The surface covered by the binder lay on the outer-membrane lipoprotein LolB of Chromohalobacter salexigens, and comprised several strands, a short helical stretch and the loops around them. The binder was a nanobody of 122 residues. All structures described here were computed, and all binding outcomes were predictions drawn from them rather than measurements.

The target sequence was: CASQAPSPDQSRDRGDWEAQIERLQTLDAWSLAGKVGLRTNEGSESANIDWQQRPDTYRILISGPFGAGRTLLTGRPGAVTLTNGEGRFEAETPEALMEQQLGWSLPISALDYWVRGLPAPEGGERIEHDEQGFPQQLRQFGWTIEYRDWTRADTLWMPRRLVMTYGELRATLVANQWQLLSDT

The starting nanobody sequence was: QVQLQESGGGLVQPGGSLRLSCAASGFSISTSVMSWVRQAPGEGREWVSDIGASGIYKYYADSVKGRFTIARDNVKNTLYLLMDSLKSDDTAVYYCARIKPRLLGPRKYAYWGQGTQVTVSS

The two are predicted to dock like this:
């Protein structure tokens, strides 16, 4: 099998996390593709996610199967746009757009760090680690992020499955594929 | 048993004020985007106002800007609509609702209250 022998033989060892933290902190261009889920007391929904991150911009596309719709969130300094089948909406923050159009939000600038296994800067975080010293649970800004699986992308261990909770809201992100674009 | 129960409506003169309340039970509004929607006799439902979970972002229909104020009290699990400078065309049944958290599709409301009547008449 070409390329996918990837994870079972690549055990995470003690020290691997410490050795990669600086590289994760400086990783400012990447993409991920996978699945996102949202669960509340009223039900659940899942969709595909394609996230392209660059130093000054981001593009997050949430899409359903077979034309179930699209939600595109694009951000740059001072300007955020949400586009879906109902139109194009602008605001200074992604949180405002998500609340207005989607009925919920999380801090997108913090999620940029959380998906890499890092706490966002400037926010009293609390981190619990697993036996191998990798983040197992991160609490920040009232959110709890549980790291349920890790995968190897190039030479870095990246989160594969995150469960993020805030009150009754439960968001799950599964990164089926990572592309690391600034690992130099 | 999720419920939303509006109260505080009544008969008021033009230029008058009312404060509507919406008590929620069976879920917490603290993580919810909440909304007021009204329906005049013989008309469809008209969006009035939204408030985000944090209470920082508040939005109003053009017809009510500057006259209405939406508020929330997460401790009492209650949403409010403070209405000033009421006009006859504000006469309607007022409903509160939760905006359903979604990834895709048009925004949708979950959990409607029974409504409270506001009548603006001399």
């Amino acid at each position: 099998c070409a390329s996918q022998a990837p994870s079972p033989d690549q055990s995470r060892d003690r020290g691997d996390w410490e050795a990669q933290i600086e590289r994760l902190q400086t990783l400012d261009a990447w993409s991920l593709a996978g699945k996102v889920g949202l669960r509340t007391n009223e039900g659940s929904e899942s969709a595909n996610i394609d996230w392209q991150q660059r130093p000054d911009t981001y593009r997050i596309l949430i899409s359903g199967p077979f034309g179930a719709g699209r939600t595109l969130l694009t951000g740059r300094p001072g300007a955020v746009t949400l586009t879906n089948g109902e139109g194009r909406f602008e605001a200074e923050t992604p949180e405002a757009l998500m609340e207005q159009q989607l009925g919920w939000s999380l801090p997108i600038s913090a999620l940029d760090y959380w998906v890499r296994g890092l706490p966002a800067p400037e926010g009293g975080e609390r981190i619990e680690h697993d036996e191998q010293g990798f983040p197992q649970q991160l609490r920040q800004f009232g959110w709890t992020i549980e790291y349920r699986d890790w995968t190897r992308a190039d030479t870095l261990w990246m989160p594969r499955r995150l469960v993020m909770t805030y009150g009754e809201l439960r968001a799950t992100l599964v990164a089926n594929q990572w592309q690391l674009l600034s690992d130099t | 048993q999720v419920q939303l129960q509006e109260s505080g409506g009544g008969l008021v003169q033009p230029g008058g004020s009312l404060r509507l309340s919406c008590a929620a039970s069976g879920f917490s509004i603290s993580t919810s985007v909440m909304s007021w929607v009204r329906q005049a006799p013989g008309e469809g439902r008209e969006w009035v106002s939204d408030i985000g979970a944090s209470g920082i972002y508040k939005y109003y229909a053009d017809s009510v800007k500057g006259r209405f104020t939406i508020a929330r009290d997460n401790v009492k699990n209650t949403l409010y609509l403070l209405m000033d400078s009421l006009k006859s065309d504000d006469t309607a049944v007022y409903y509160c609702a939760r905006i359903k958290p979604r990834l895709l599709g048009p925004r949708k409301y979950a959990y409607w209250g029974q409504g409270t009547q506001v009548t603006v008449s001399s």

Residues were numbered sequentially along each chain, without an antibody numbering scheme. Of the nanobody's three binding loops, CDR1 initially met target Tyr166, Glu99 and Gly103, CDR2 met the helix at target Gln100, and CDR3 reached from the end of that helix across the strands. Each step applied one or two edits to the running best, beginning with the starting design.

The first step concerned p.Lys100Ala in CDR3, which left predicted binding about the same. Lysine and alanine alike only grazed target Leu102 and Gly103, so little interface was at stake. Binder Arg102 gained a salt bridge to target Glu45, but the starting design was retained.

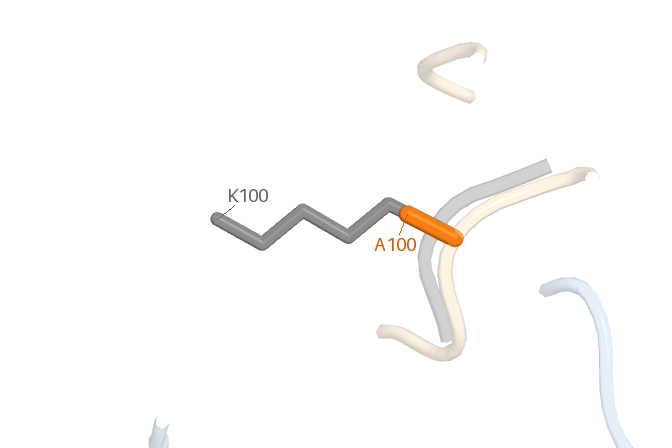
The p.Lys100Ala edit, with the old side chain in gray and the new in orange; target residues, blue in close-ups, were too distant to be drawn here. Each close-up shows one of several predicted models, with close polar atoms joined by dashes; only those that persist from model to model count as bonds in the text.

The modelled grip of the p.Arg102Ser variant tightened slightly, and it became the running best. Both residues at this CDR3 position made backbone hydrogen bonds to target Leu102 and Trp104, suggesting that the long, charged side chain was dispensable. Binder Ala110 also came to rest against target Glu42.

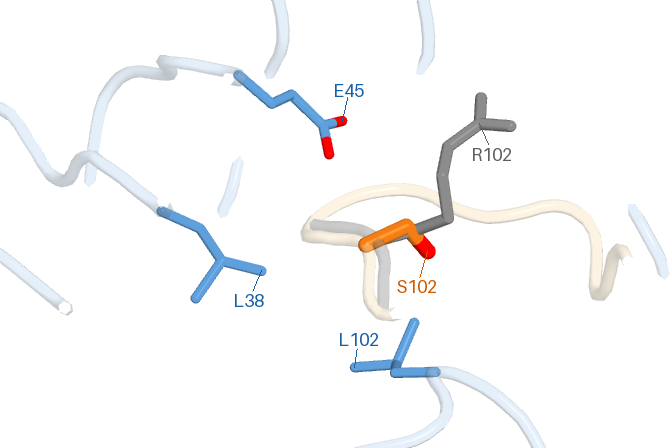
The p.Arg102Ser edit beside target Leu38, Glu45 and Leu102.

According to the model, p.Tyr59Val/p.Leu104Thr likely had little effect on binding, and it was not kept. In CDR2, valine gave up the tyrosine's contacts with target Ala96, Glu99 and Gln100, while binder Tyr57 gained packing on that helix. In CDR3, threonine still lay against target Ile62 and Ser63 and added a hydrogen bond to Glu45. Gains and losses may have cancelled.

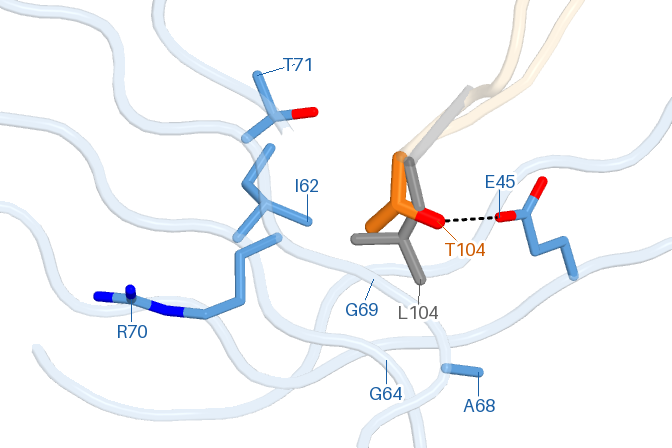
The p.Leu104Thr edit among target Glu45, Ile62, Gly69 and Arg70.

The predicted affinity of the p.Ser30Arg/p.Ala53Met variant increased, and both edits were carried forward. Position 30 in CDR1 only brushed target Tyr166, before and after. Met53 in CDR2 kept the backbone hydrogen bond to target Glu99 and reached target Trp104, Ser105, Tyr166 and Leu169. A long, flexible side chain plausibly suited this largely hydrophobic patch, although the step did not separate the two edits.

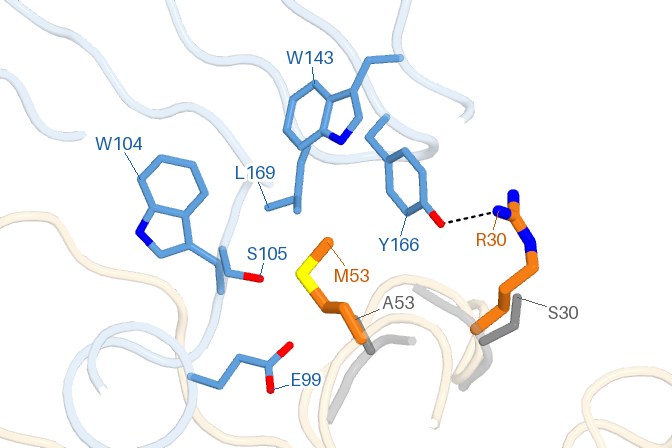
The p.Ser30Arg/p.Ala53Met edits with target Glu99, Trp104, Ser105, Tyr166 and Leu169.

Set against the running best, p.Phe27Tyr/p.Met53Asp was predicted to bind worse and was discarded. Aspartate hydrogen-bonded to target Tyr166, but surrendered the methionine's packing and placed a negative charge near target Glu99, a probable source of repulsion. Position 27 in CDR1 lost only a marginal contact with target Glu168.

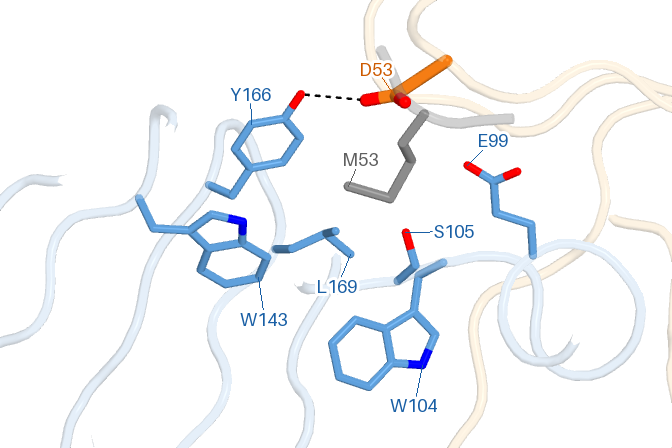
The p.Met53Asp edit near target Glu99, Trp104 and Tyr166.

What p.Leu103Arg/p.Arg107Ile did was greatly reduce predicted binding, and it was dropped. In CDR3, Leu103 had nestled against target Val36, Gly37, Leu38, Glu45 and Ser46, and Arg107 had hydrogen-bonded to the backbone of target Gln100. The variant could not be placed reliably, so its contacts were unknown. Forcing a charge into the leucine's site, losing the arginine's bond, or both could have been responsible.

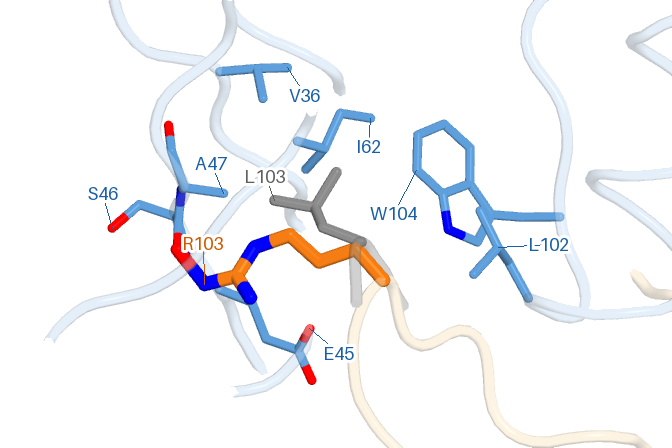
The p.Leu103Arg edit among target Val36, Glu45, Ile62 and Trp104.

The next step concerned p.Arg30Ser/p.Met53Gln, which made no clear difference to predicted binding and was not adopted. Ser30 had no stable partner. Gln53 kept the backbone bond to target Glu99 and the packing on Tyr166, and added a hydrogen bond to the backbone of target Ser105. A long, neutral side chain could apparently trade some packing for a polar contact.

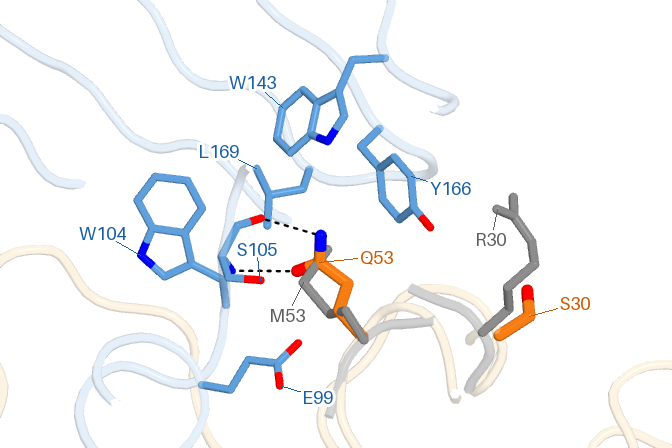
The p.Arg30Ser/p.Met53Gln edits with target Glu99, Ser105 and Tyr166.

The computed grip of the p.Pro101Arg variant neither tightened nor loosened appreciably, so proline stayed in CDR3. Arginine preserved the packing on target Thr40, Trp104 and Leu169, and added a hydrogen bond to target Asn41 and salt bridges to Glu42 and Glu168. The costs of desolvating these charges and losing proline's rigidity may have offset the new interactions.

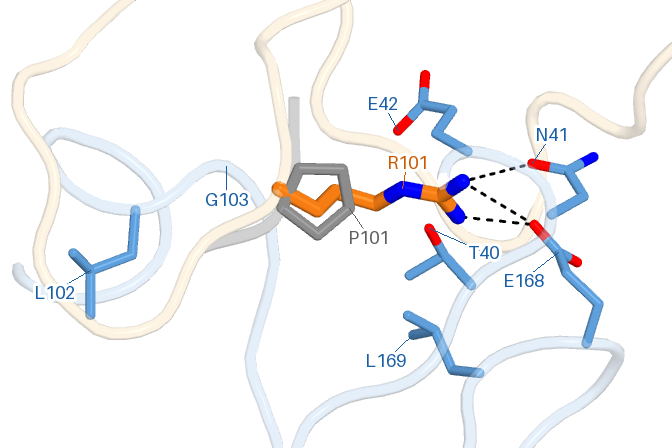
The p.Pro101Arg edit beside target Thr40, Asn41, Glu42 and Glu168.

The model indicated that p.Lys100Glu/p.Ser102Val likely diminished binding, and the pair was rejected. Val102 retained the backbone bonds and added packing on target Leu102. Glu100, however, lay against target Glu42, which the lysine had merely skimmed, and the like charges may have repelled each other. Binder Met53, Ile99 and Pro106 each lost some packing as well.

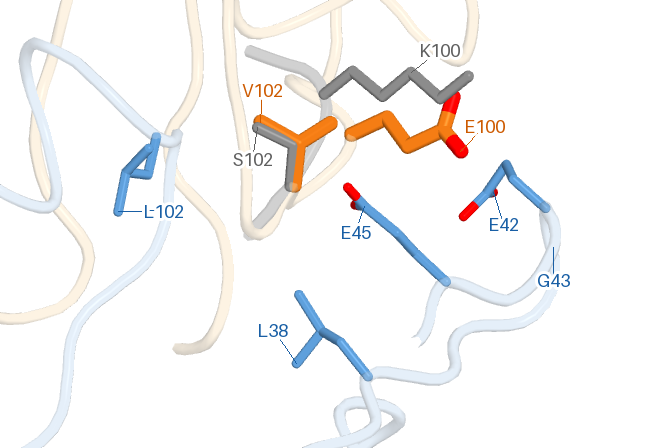
The p.Lys100Glu/p.Ser102Val edits with target Leu38, Glu42, Glu45 and Leu102.

The expected affinity of the p.Ile99Thr/p.Pro101Tyr variant decreased, leaving the running best unchanged. The local CDR3 contacts did not explain this, since threonine added a hydrogen bond to the backbone of target Gly103 and tyrosine added packing on target Leu38. The loop may have shifted, as binder Arg98 lost its salt bridge to target Glu168 and binder Leu103 its contact with target Val36.

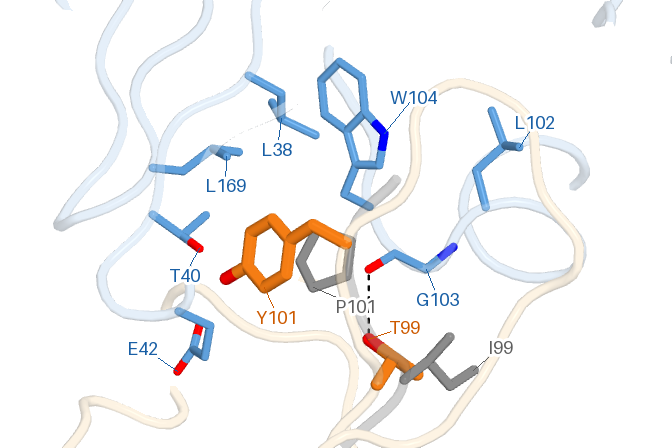
The p.Ile99Thr/p.Pro101Tyr edits with target Leu38, Thr40, Gly103 and Trp104.

Compared with the running best, p.Ser102Ile was computed to be about equivalent and was not retained. Isoleucine made the same backbone bonds as serine and also leaned on target Leu102. Tolerance of this branched residue suggested that Glu100, more than the similarly branched Val102, had been the earlier liability.

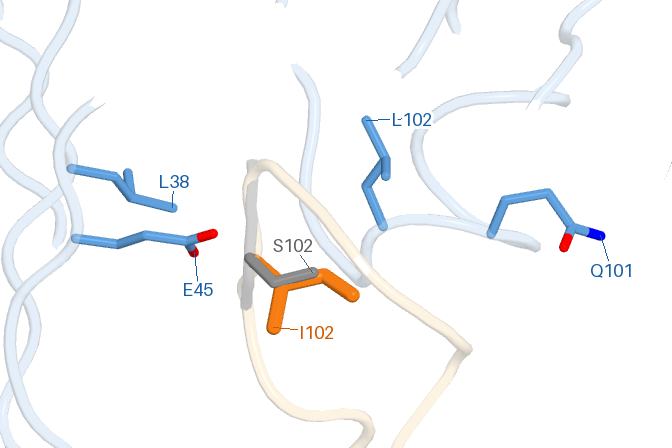
The p.Ser102Ile edit beside target Leu38, Glu45, Gln101 and Leu102.

The net effect of p.Arg30Tyr/p.Arg107Asn was to reduce predicted binding, and it was set aside. Tyr30 gained packing on target Tyr166 and Gly167, and Asn107 preserved the bond to the backbone of target Gln100. The cost may have arisen elsewhere, because binder Thr31, Arg98 and Pro101 lost contacts with target Tyr166, Glu168 and Leu169, respectively.

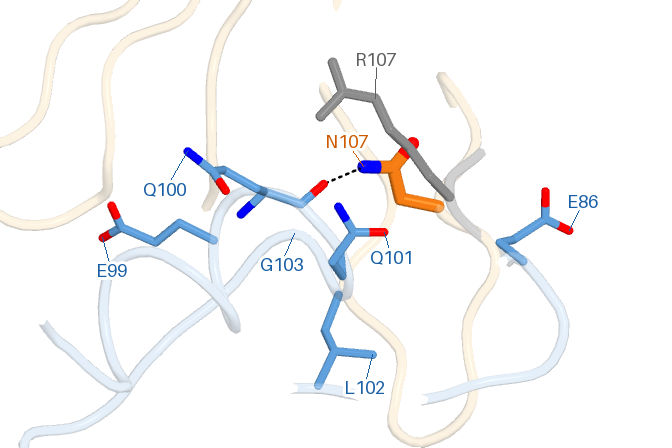
The p.Arg107Asn edit near target Glu86, Glu99 and Gln100.

The following step concerned p.Ile29Phe/p.Thr31Ser in CDR1, which slightly helped predicted binding and gave the new running best. Neither residue at position 29 engaged the target consistently. Ser31 kept the contact with target Tyr166, and added packing on Leu169 and a hydrogen bond to the backbone of target Glu168, which binder Ser28 now also engaged. Together, the edits may have seated CDR1 more closely on this loop.

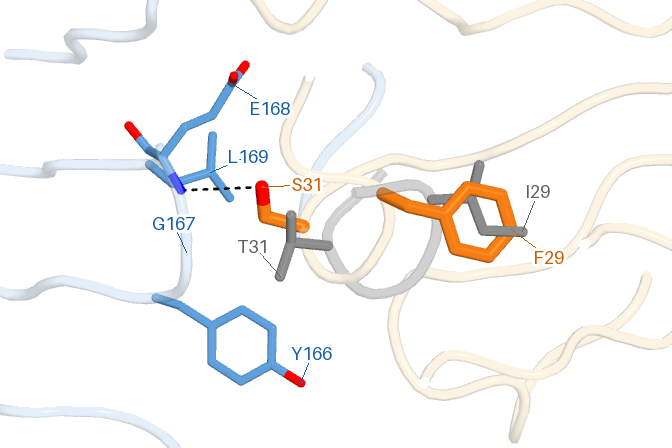
The p.Ile29Phe/p.Thr31Ser edits with target Tyr166, Gly167, Glu168 and Leu169.

The modelled grip of the p.Ser28Thr/p.Arg30Ser variant was essentially unaltered, and the running best stood. Thr28 lay against target Gly167 and Glu168, with a backbone hydrogen bond to the latter replacing the serine's bond. Position 30 remained at the fringe of the interface, consistent with a minor role for its arginine.

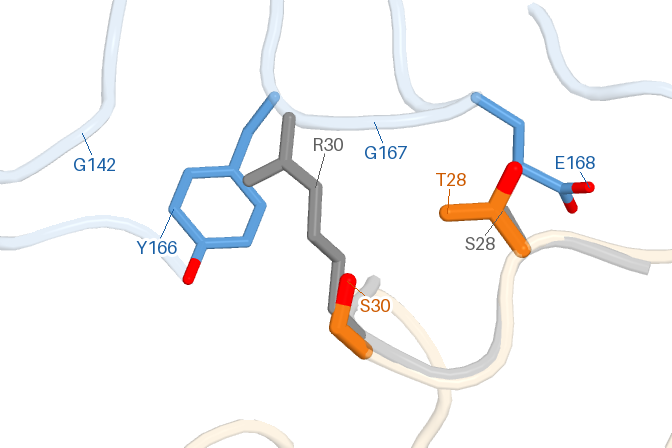
The p.Ser28Thr/p.Arg30Ser edits with target Gly142, Tyr166, Gly167 and Glu168.

By the model's account, p.Asp50Ser in CDR2 likely weakened binding, so aspartate was kept. Both residues made only glancing contact with target Gln100, which offered no explanation. An indirect effect was possible, as binder Met53 lost its packing on target Trp104 and Ser105, and binder Ser28 its hydrogen bond to target Glu168.

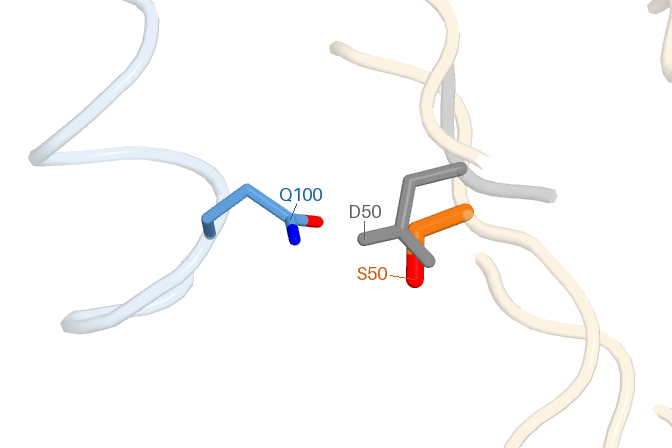
The p.Asp50Ser edit beside target Gln100.

The predicted affinity of the p.Ser102Ile/p.Pro106Arg variant was maintained, and neither edit was carried forward. Ile102 again added packing on target Leu102. Arg106 in CDR3 rested on target Glu86, as proline had, and formed a salt bridge with it. As at position 101, a new charge pair came with no evident benefit.

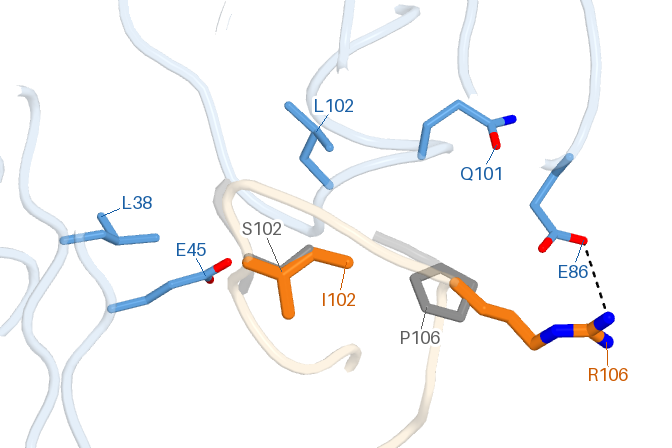
The p.Ser102Ile/p.Pro106Arg edits with target Glu45, Glu86 and Leu102.

Relative to the running best, p.Tyr57His/p.Leu103Met was roughly equivalent in predicted binding and was not taken up. In CDR2, histidine exchanged packing on target Thr93 and Glu95 for a hydrogen bond to target Glu99. Met103 reproduced the leucine's packing and its backbone bonds to target Glu45 and Thr71, suggesting that the site accepted another nonpolar side chain of similar size.

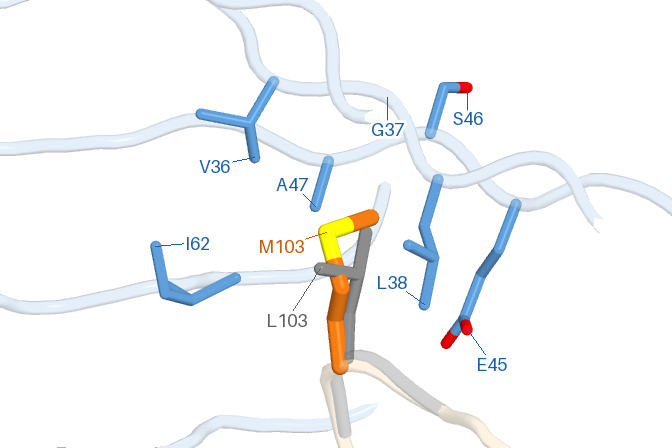
The p.Leu103Met edit among target Val36, Gly37, Leu38, Glu45 and Ser46.

What p.Asp50Arg/p.Leu104Ser did was sharply reduce modelled binding, and it was discarded. Arg50 pressed against target Glu99 and Gln100, while binder Met53 lost its backbone bond to that glutamate. Ser104 gave up the leucine's packing on target Ile62, Ser63 and Arg70, and its backbone bonded to target Asn84 instead of Glu45. Both CDR2 and CDR3 appeared disturbed, so neither edit alone could be blamed.

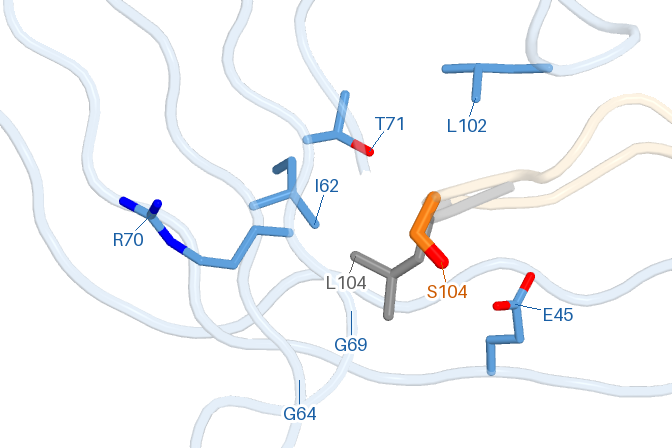
The p.Leu104Ser edit among target Glu45, Ile62, Gly69 and Arg70.

A further step concerned p.Ser28Thr alone, which left predicted binding much as it was and was not kept. Threonine again touched target Gly167 and replaced the serine's hydrogen bond to target Glu168 with a backbone one. Either small hydroxyl-bearing residue seemed adequate here.

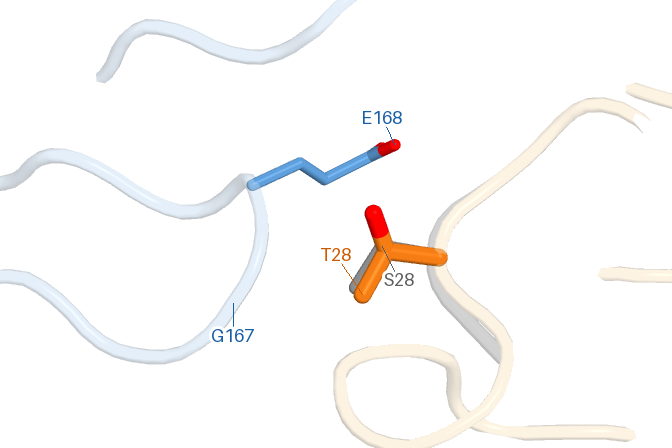
The p.Ser28Thr edit beside target Gly167 and Glu168.

The best design overall carried p.Ile29Phe/p.Ser30Arg/p.Thr31Ser/p.Ala53Met/p.Arg102Ser. It was predicted to bind far better than the starting nanobody, and its interface was modelled with confidence.

Its sequence was: QVQLQESGGGLVQPGGSLRLSCAASGFSFRSSVMSWVRQAPGEGREWVSDIGMSGIYKYYADSVKGRFTIARDNVKNTLYLLMDSLKSDDTAVYYCARIKPSLLGPRKYAYWGQGTQVTVSS

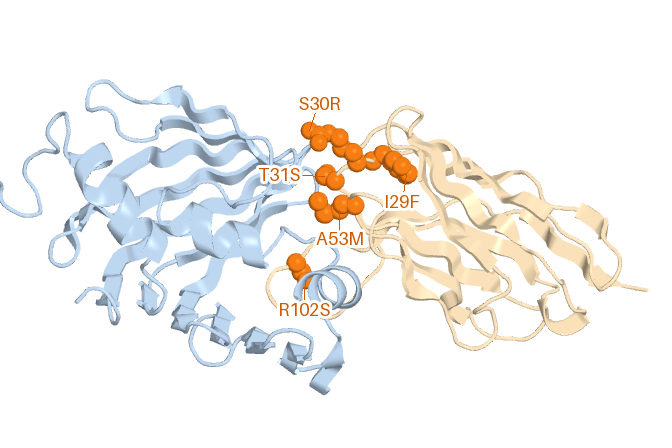
The whole final complex, with the target in pale blue, the binder in pale orange and the side chains that differ from the start as orange spheres.

Taken together, the predictions favored a binder whose CDR3 laid nonpolar side chains on the target's strands. Leucine or methionine served at binder position 103 and leucine at 104, where threonine was tolerated within a pair of edits. Position 102 bonded to target Leu102 and Trp104 through its backbone and accepted serine or isoleucine, with serine slightly ahead of arginine. Around this core, binder Arg98 paired with target Glu42 and Glu168, Pro101 supplied packing, and Arg107 bonded to the target helix.

Outside CDR3, the predictions favored a long, uncharged side chain, methionine or glutamine, at binder position 53 beside target Tyr166. The apparent indifference of position 30 to arginine or serine supported this reading. They also favored keeping binder Asp50 despite its scant contact, and were compatible with small hydroxyl-bearing residues at positions 28 and 31, against the loop carrying target Glu168.

The features to avoid were inferred mostly from paired edits and so remained tentative: acidic binder residues near target Glu99 or Glu42, arginine at binder position 103, serine at 104, and replacement of Asp50 or Arg107. Extra salt bridges from positions 101 and 106 brought no predicted gain, and added aromatic contacts at 30 or 101 accompanied weaker predicted binding. The modelled surface, although rich in glutamates, appeared to favor close, uncharged packing and intact backbone hydrogen bonds over additional positive charge.